Researcher: Which surface does the binder cover? The target is an HTH MerR-type domain-containing protein from Sutterella sp.

Target sequence: MRIGELAKHAGVPVETVRFYEAKGLLQAPVRLANNYRSYGPRHLARLHFIRHCRNLDIPLADIAALVSFDPTNGEDAEKIHGLIERQIGNIDTRIAELETLRGHLHDLLGRCHGHHSGQKCGVICGLEQCAPGLCEHCEHRLDR

Starting binder: SEEEYLEEMLAEIREALSFFFMFFGLDPDDPLLQEQYREMKEELRSMFRDHARENGGDFDADEIDRIFDAFIDQLWAEYKEEVRKRRNQ

The predicted pose of the binder on its target:
Amino acid sequence: MRIGELAKHAGVPVETVRFYEAKGLLQAPVRLANNYRSYGPRHLARLHFIRHCRNLDIPLADIAALVSFDPTNGEDAEKIHGLIERQIGNIDTRIAELETLRGHLHDLLGRCHGHHSGQKCGVICGLEQCAPGLCEHCEHRLDR
Amino acid sequence: SEEEYLEEMLAEIREALSFFFMFFGLDPDDPLLQEQYREMKEELRSMFRDHARENGGDFDADEIDRIFDAFIDQLWAEYKEEVRKRRNQ
Repeated sequence: MRIGELAKHAGVPVETVRFYEAKGLLQAPVRLANNYRSYGPRHLARLHFIRHCRNLDIPLADIAALVSFDPTNGEDAEKIHGLIERQIGNIDTRIAELETLRGHLHDLLGRCHGHHSGQKCGVICGLEQCAPGLCEHCEHRLDR
Repeated sequence: SEEEYLEEMLAEIREALSFFFMFFGLDPDDPLLQEQYREMKEELRSMFRDHARENGGDFDADEIDRIFDAFIDQLWAEYKEEVRKRRNQ
């Protein structure tokens, strides 16, 4: 199939496919008799693999190591082990951040139960005093 | 022939899925892995349908889906059996 068809099936822009080719993350297409580029299922699977890795916040350099992995090379196995450990640490950090956010939201709900006067809602007050980096303008962050 | 052409695409799909399974270390019972597999399978199905439509002779859509589903079920059964053998060692 052509690059446009591959991009459609993968749900990415053609520019993204070309970027991954240029970075060596995507396999070279097969050249047909008229110098036509042909992409196939292995290119689609590679794009899915890259997308899943990116959704896990794996850097492109680490993805490049994964796709060039030689199972007969002990150094490659050690590199992949290190990548997995680092990604586990990143996931643990994300879980802790989400637990903190969950706690803040529970606290906001508790403030509403204590304040039914109809003035400024305790939820709004709590949002204005929420986590560092979101002071004064938490309302703007919630809209995004 | 049309059948040879479809068989060549199925061979590419086998290679692509084998590569995917190698990196994700599949546990057939892992819900996250099942979701990732389902997504890739549906995109490969769509690609196989488009390929058959563009280059296919007389295959209808239902027959193409049956060919794909039978192939994918066989692939999945092979990987489940391989995982079972490794766990029993």

Modeller: A mostly helical patch, running from target P41 through L44, A45, H48 and F49 to H52, with H9 alongside. The binder lays its first two helices across it. All structures and binding changes here come from computer prediction, with no laboratory measurement.

Researcher: The first trial mutates the binder with F24->Y and E39->K. What happens?

Modeller: The pair is disfavored by the calculation. In the starting binder, F24 in helix 1 rests against target F49 and H52, while E39 in helix 2 grazes target H48 and R51. The variant has no reliable placement. Lysine might be repelled by that arginine, but the added hydroxyl could also matter.

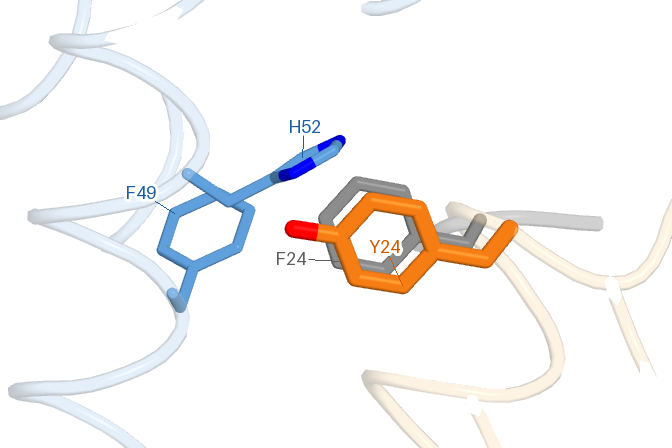
F24->Y beside target F49 and H52, with the old side chain gray, the new one orange and target residues blue. In every panel, a dashed line is a polar contact in that particular model; some don't hold up in repeat predictions, and the text doesn't count them.

Researcher: What about E12->R, E39->R, E43->P and S46->T?

Modeller: Predicted affinity is lower, so the starting binder stays. E12 lies against target P41, E43 against target H9 and H48, and S46 just reaches that H9. The variant's position is uncertain, though proline could disrupt helix 2, and two new arginines may suit this arginine-bearing surface poorly.

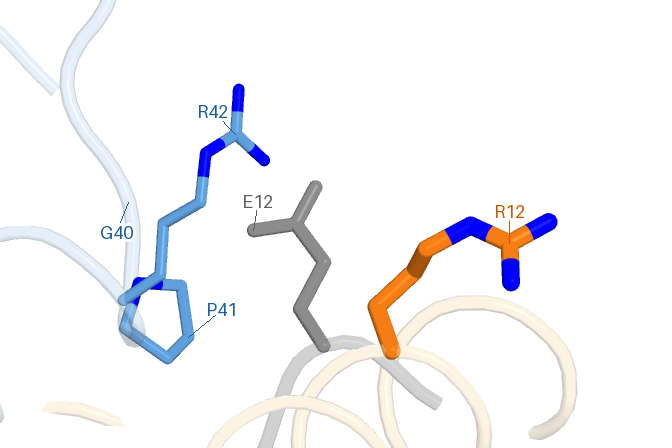
E12->R near target G40, P41 and R42, overlaid on the earlier pose.

Researcher: And E12->D, M40->I, E43->Q and F59->L?

Modeller: Predicted affinity is essentially unchanged, and none is kept. D12 trades target P41 for a salt bridge with target R42. I40 touches target A45 and H48, as methionine does. Q43 hydrogen-bonds to target H48 and the backbone of target H9, while loop position 59 stays off the interface. Gains and losses may cancel.

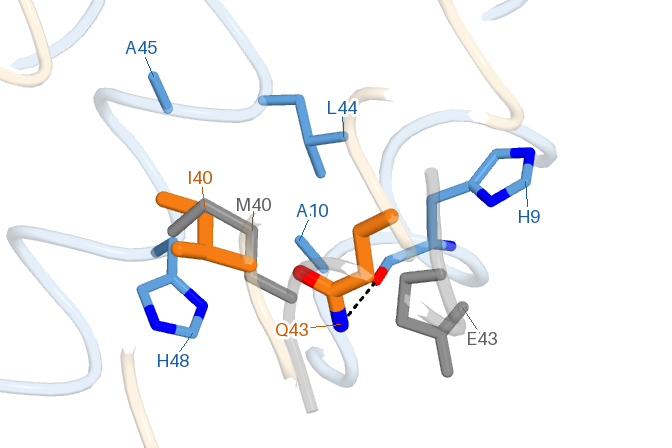
E43->Q and M40->I among target H9, A10, L44, A45 and H48.

Researcher: How does E43->Q do with S46->G?

Modeller: The calculation favors it, making this the best design so far. Where E43 only leans on the two target histidines, Q43 makes both hydrogen bonds and also contacts target A10 and L44. An amide can donate to a backbone carbonyl, which a charged carboxylate cannot. G46 still only brushes target H9, and binder F19 gains contact with target V67. Glutamine is a plausible contributor, but its effect is not isolated.

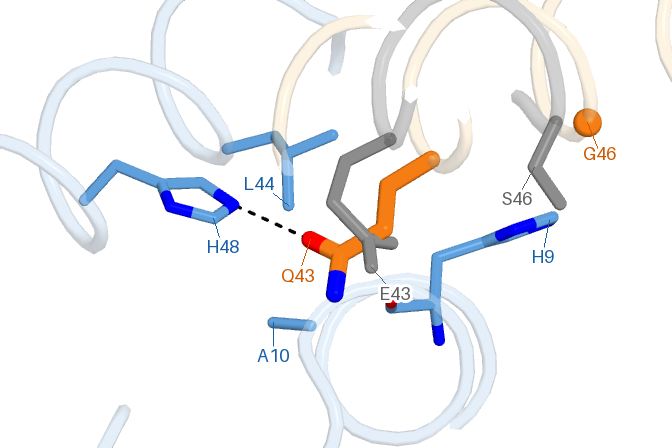
E43->Q and S46->G with target H9, A10, L44 and H48.

Researcher: From there, what of E12->R, F23->Y, Q36->A and E39->G?

Modeller: Predicted affinity is much lower. In the best design so far, E12 touches target P41, F23 sits against target F49 and L66, Q36 hydrogen-bonds to target H52, and E39 forms a salt bridge with target R51. No dependable pose emerges for the variant, but alanine and glycine cannot supply those polar links.

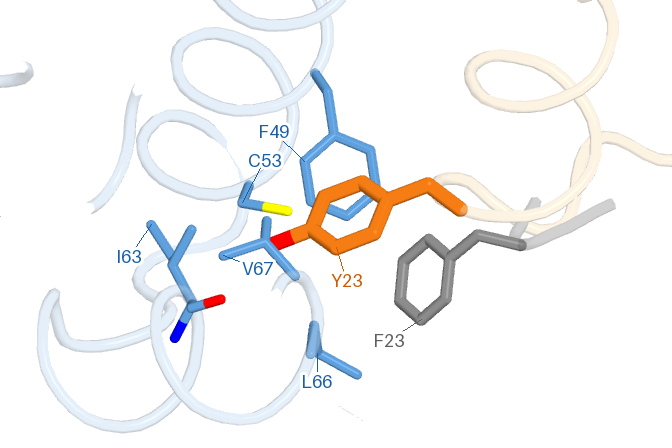
F23->Y near target F49, L66 and V67, overlaid on the earlier pose.

Researcher: What do F23->M and M40->I give?

Modeller: Higher predicted affinity, and both carry forward. M23 keeps target F49 but lets go of L66. I40 adds target L44 to its contacts with A45 and H48, so a branched hydrophobic side chain may fit there well. Helix 1 contacts also change: F19 gains target A45 and loses V67, A16 loses target R42, and F20 loses target F49. Neither mutation can take sole credit.

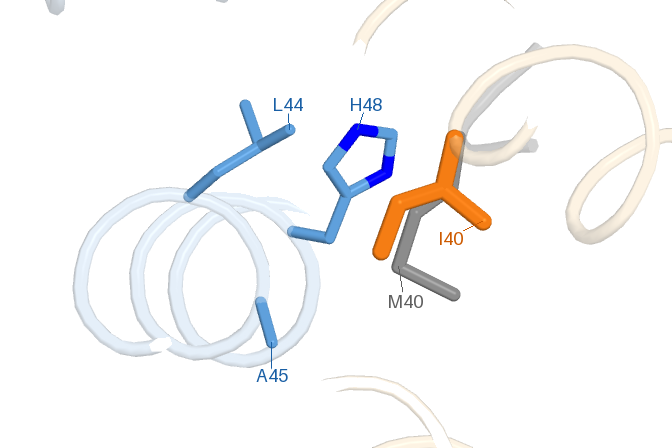
M40->I against target L44, A45 and H48.

Researcher: Suppose the trial is F19->M with F24->L.

Modeller: That is strongly disfavored by the calculation. F19 covers target A45, R46 and F49, and F24 meets target F49 and H52. The variant cannot be placed with confidence. Both replacements remain hydrophobic, which suggests that ring shape or size matters at one or both positions.

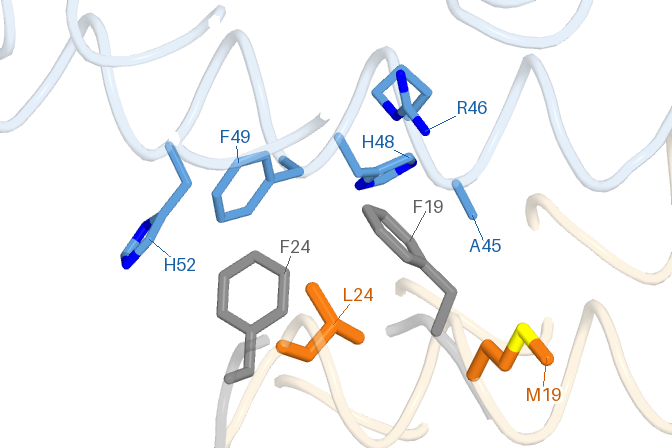
F19->M and F24->L near target A45, R46, F49 and H52, overlaid on the earlier pose.

Researcher: And E39->R with M47->F?

Modeller: Predicted affinity falls a long way. E39 pairs with target R51, and M47 in helix 2 nestles among target M1, H9, P41 and L44. With no trustworthy pose, I can only infer that arginine turns attraction into repulsion, or that a rigid ring fits badly where methionine can bend.

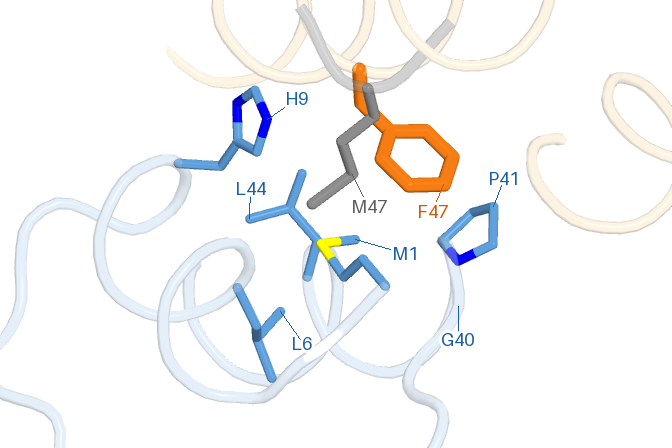
M47->F among target M1, H9, P41 and L44.

Researcher: How about I13->V, F19->L, I40->Y and D50->E?

Modeller: The calculation heavily disfavors them. The binder shifts: V13 loses target P41, as do M9, E12 and A16. Y40 hardly reaches target A45, where isoleucine touches three residues. D50's hydrogen bond to target H9 is gone, and E50 sits near the like charge of target E5. L19 keeps phenylalanine's partners and adds target V67, and binder E8 and E12 engage target R42, apparently without compensating.

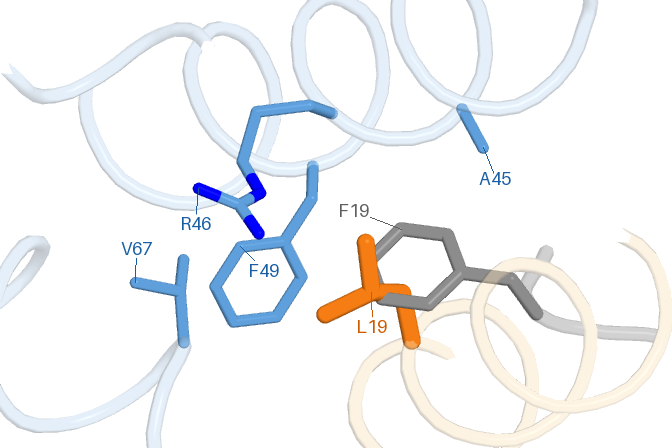
F19->L with target A45, R46, F49 and V67.

Researcher: What comes of F24->Y with I40->V?

Modeller: Much lower predicted affinity. Y24 retains target F49 and H52 and adds a hydrogen bond to target H48. The smaller V40 keeps H48 but loses target L44 and A45. That lost packing may be the cost, although tyrosine, present in both this and the first trial, could share the blame.

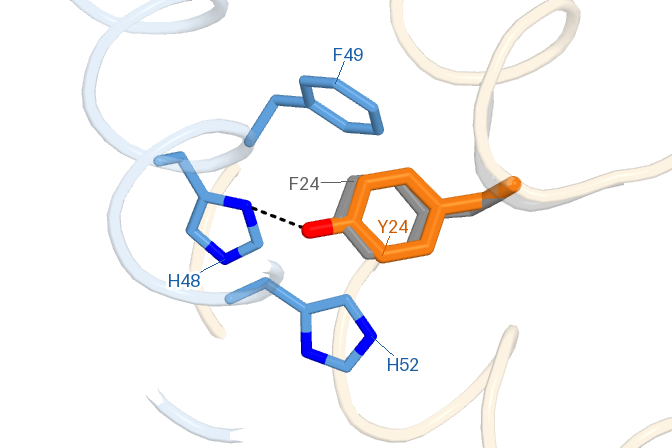
F24->Y beside target H48, F49 and H52.

Researcher: Next come M9->Y, S18->D, M22->K and A77->Q.

Modeller: These are favored by the calculation and give the new best design so far. Y9 rests on target P41 as methionine does, and aromatic rings often stack well on proline. K22 reaches target P71, where M22 has no lasting contact, and binder F20 gains target H48. Positions 18 and 77 make no persistent contact before or after. The gain belongs to the set.

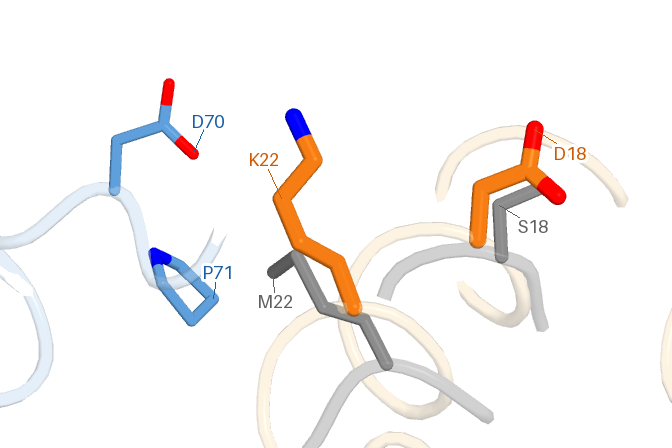
M22->K and S18->D near target D70 and P71.

Researcher: And E12->N, K22->E, L44->M and R86->Q?

Modeller: Predicted affinity drops sharply. N12 still touches target P41, binder M44 keeps target P41 and L44, and position 86 stays clear of the target. The visible loss is at position 22, where glutamate leaves target P71. Nearby target D70 might repel it, but the contacts alone do not explain so large a drop.

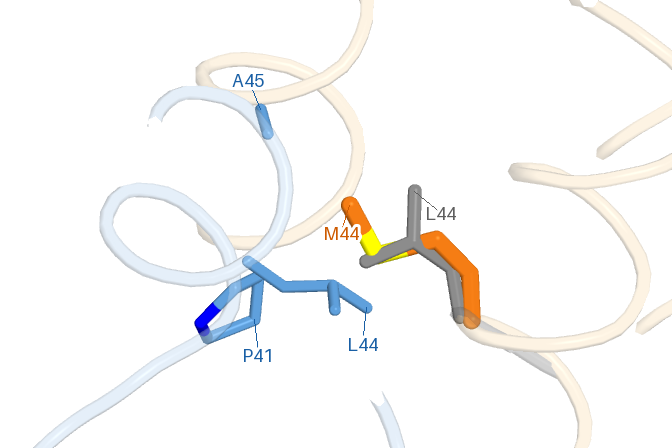
Binder L44->M against target P41, L44 and A45.

Researcher: What happens with F20->H, M23->K, F24->S and Q43->E?

Modeller: They are strongly disfavored by the calculation. H20 moves from target H48 to F49. K23 swaps packing on target F49 and P71 for a hydrogen bond to the target L66 backbone, and S24 loses both its partners. E43 gains a salt bridge with target R51 but gives up target H9. The new polar links seem a poor exchange for hydrophobic cover.

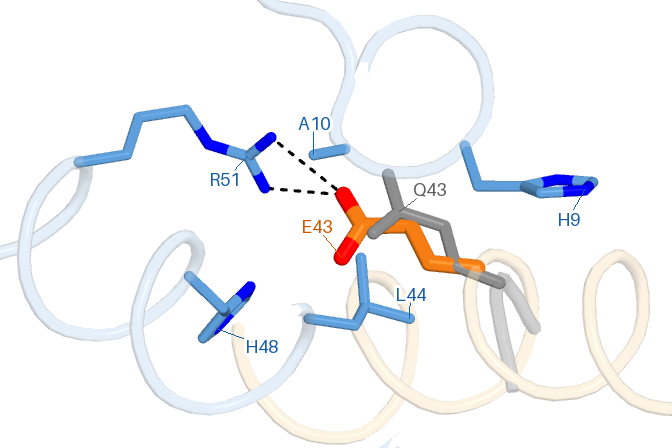
Q43->E among target H9, L44, H48 and R51.

Researcher: And F19->L, F20->Y, F24->V and I40->R?

Modeller: Predicted affinity is far lower, and the variant finds no convincing pose. The original four residues together cover target A45, R46, H48, F49 and H52. Shrinking two rings probably leaves gaps, and arginine brings a long, charged side chain into isoleucine's place against target A45.

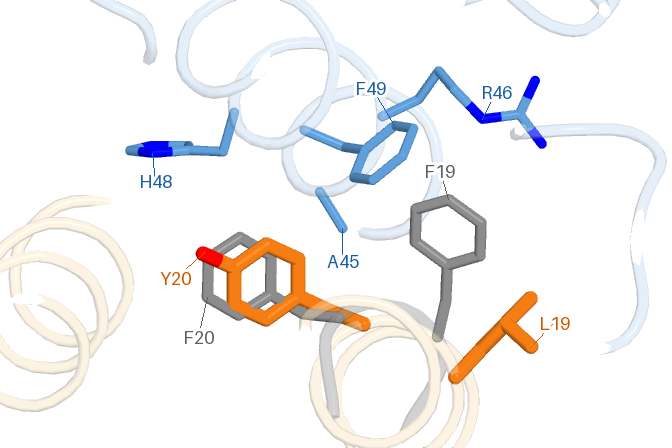
F19->L and F20->Y near target A45, R46, H48 and F49, overlaid on the earlier pose.

Researcher: How do F19->P and Q43->R fare?

Modeller: The calculation disfavors them. P19 loses all of phenylalanine's contacts and may distort helix 1. R43 hydrogen-bonds to the backbone of target H9 and A10, but loses target H48 and approaches the positive target R51. Binder K22, E39 and I40 each shed a contact too.

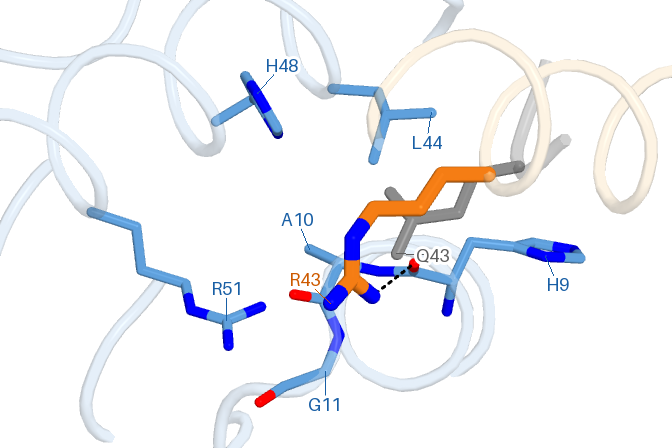
Q43->R among target H9, A10, L44, H48 and R51.

Researcher: What about Y9->W, I13->E, F19->N and G46->M?

Modeller: Much lower predicted affinity, with no reliable placement. Y9 and I13 both lie on target P41, F19 spans target A45 to F49, and G46 skims target H9. Glutamate and asparagine put polar groups where hydrophobic ones sit, a likely penalty, and the two larger replacements might crowd the interface.

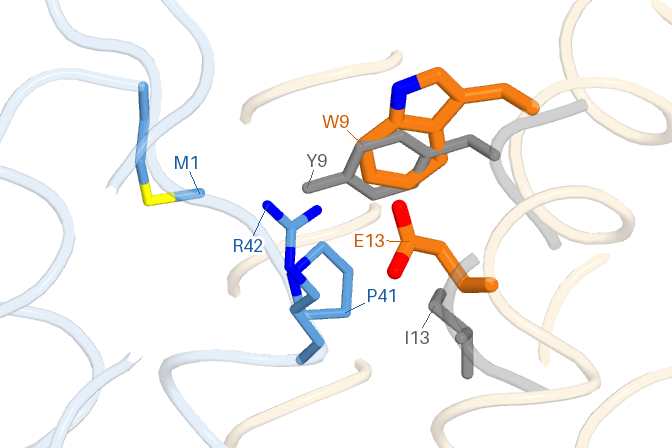
I13->E and Y9->W near target M1, P41 and R42, overlaid on the earlier pose.

Researcher: And E4->A, L10->K, F71->H and R84->E?

Modeller: Predicted affinity is higher, and all four are kept. These positions, in binder helices 1 and 3, make no lasting target contact before or after, and Q43 loses its packing on target H9 while keeping the backbone hydrogen bond. The contacts do not explain the gain.

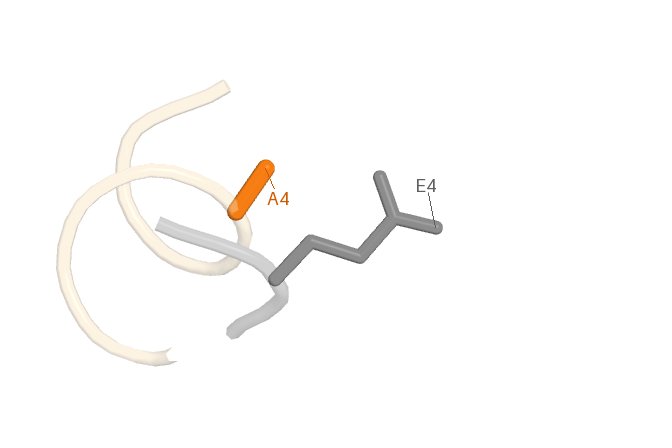
E4->A, with no target residue close enough to be drawn.

Researcher: Which design is best overall?

Modeller: That one. Its modelled interface is confident, and its predicted affinity is much higher than the starting binder's.

Final binder: SEEAYLEEYKAEIREALDFFFKMFGLDPDDPLLQEQYREIKEQLRGMFRDHARENGGDFDADEIDRIFDAHIDQLWQEYKEEVEKRRNQ

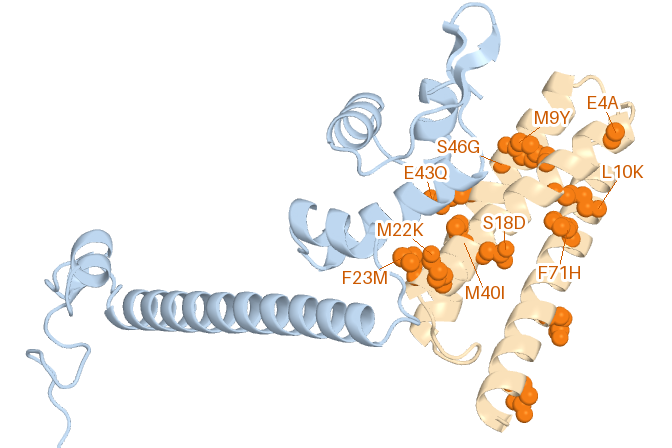
The final complex, with the target pale blue, the binder pale orange and side chains that differ from the start as orange spheres.

Researcher: So what does this target want from a binder?

Modeller: The predictions favor broad hydrophobic cover with a few well-placed polar groups, though mutations come in sets, so individual preferences are inferences. On helix 1, that means Y9 and I13 on target P41, phenylalanines at 19, 20 and 24 across target A45 to H52, M23 on target F49, and K22 reaching target P71.

On helix 2, they favor branched I40 against target A45 and H48, with L44 and flexible M47 around target P41 and L44. The polar links are Q43 bridging target H48 and the H9 backbone, acidic E39 facing target R51, Q36 bonding to target H48, and D50 bonding to target H9.

They disfavor sets that replace the rings at 19 or 24, put valine, tyrosine or arginine at 40, bring positive charge near target R51, or insert proline into the binding helices. An extra hydrogen bond or salt bridge is not predicted to make up for lost packing here.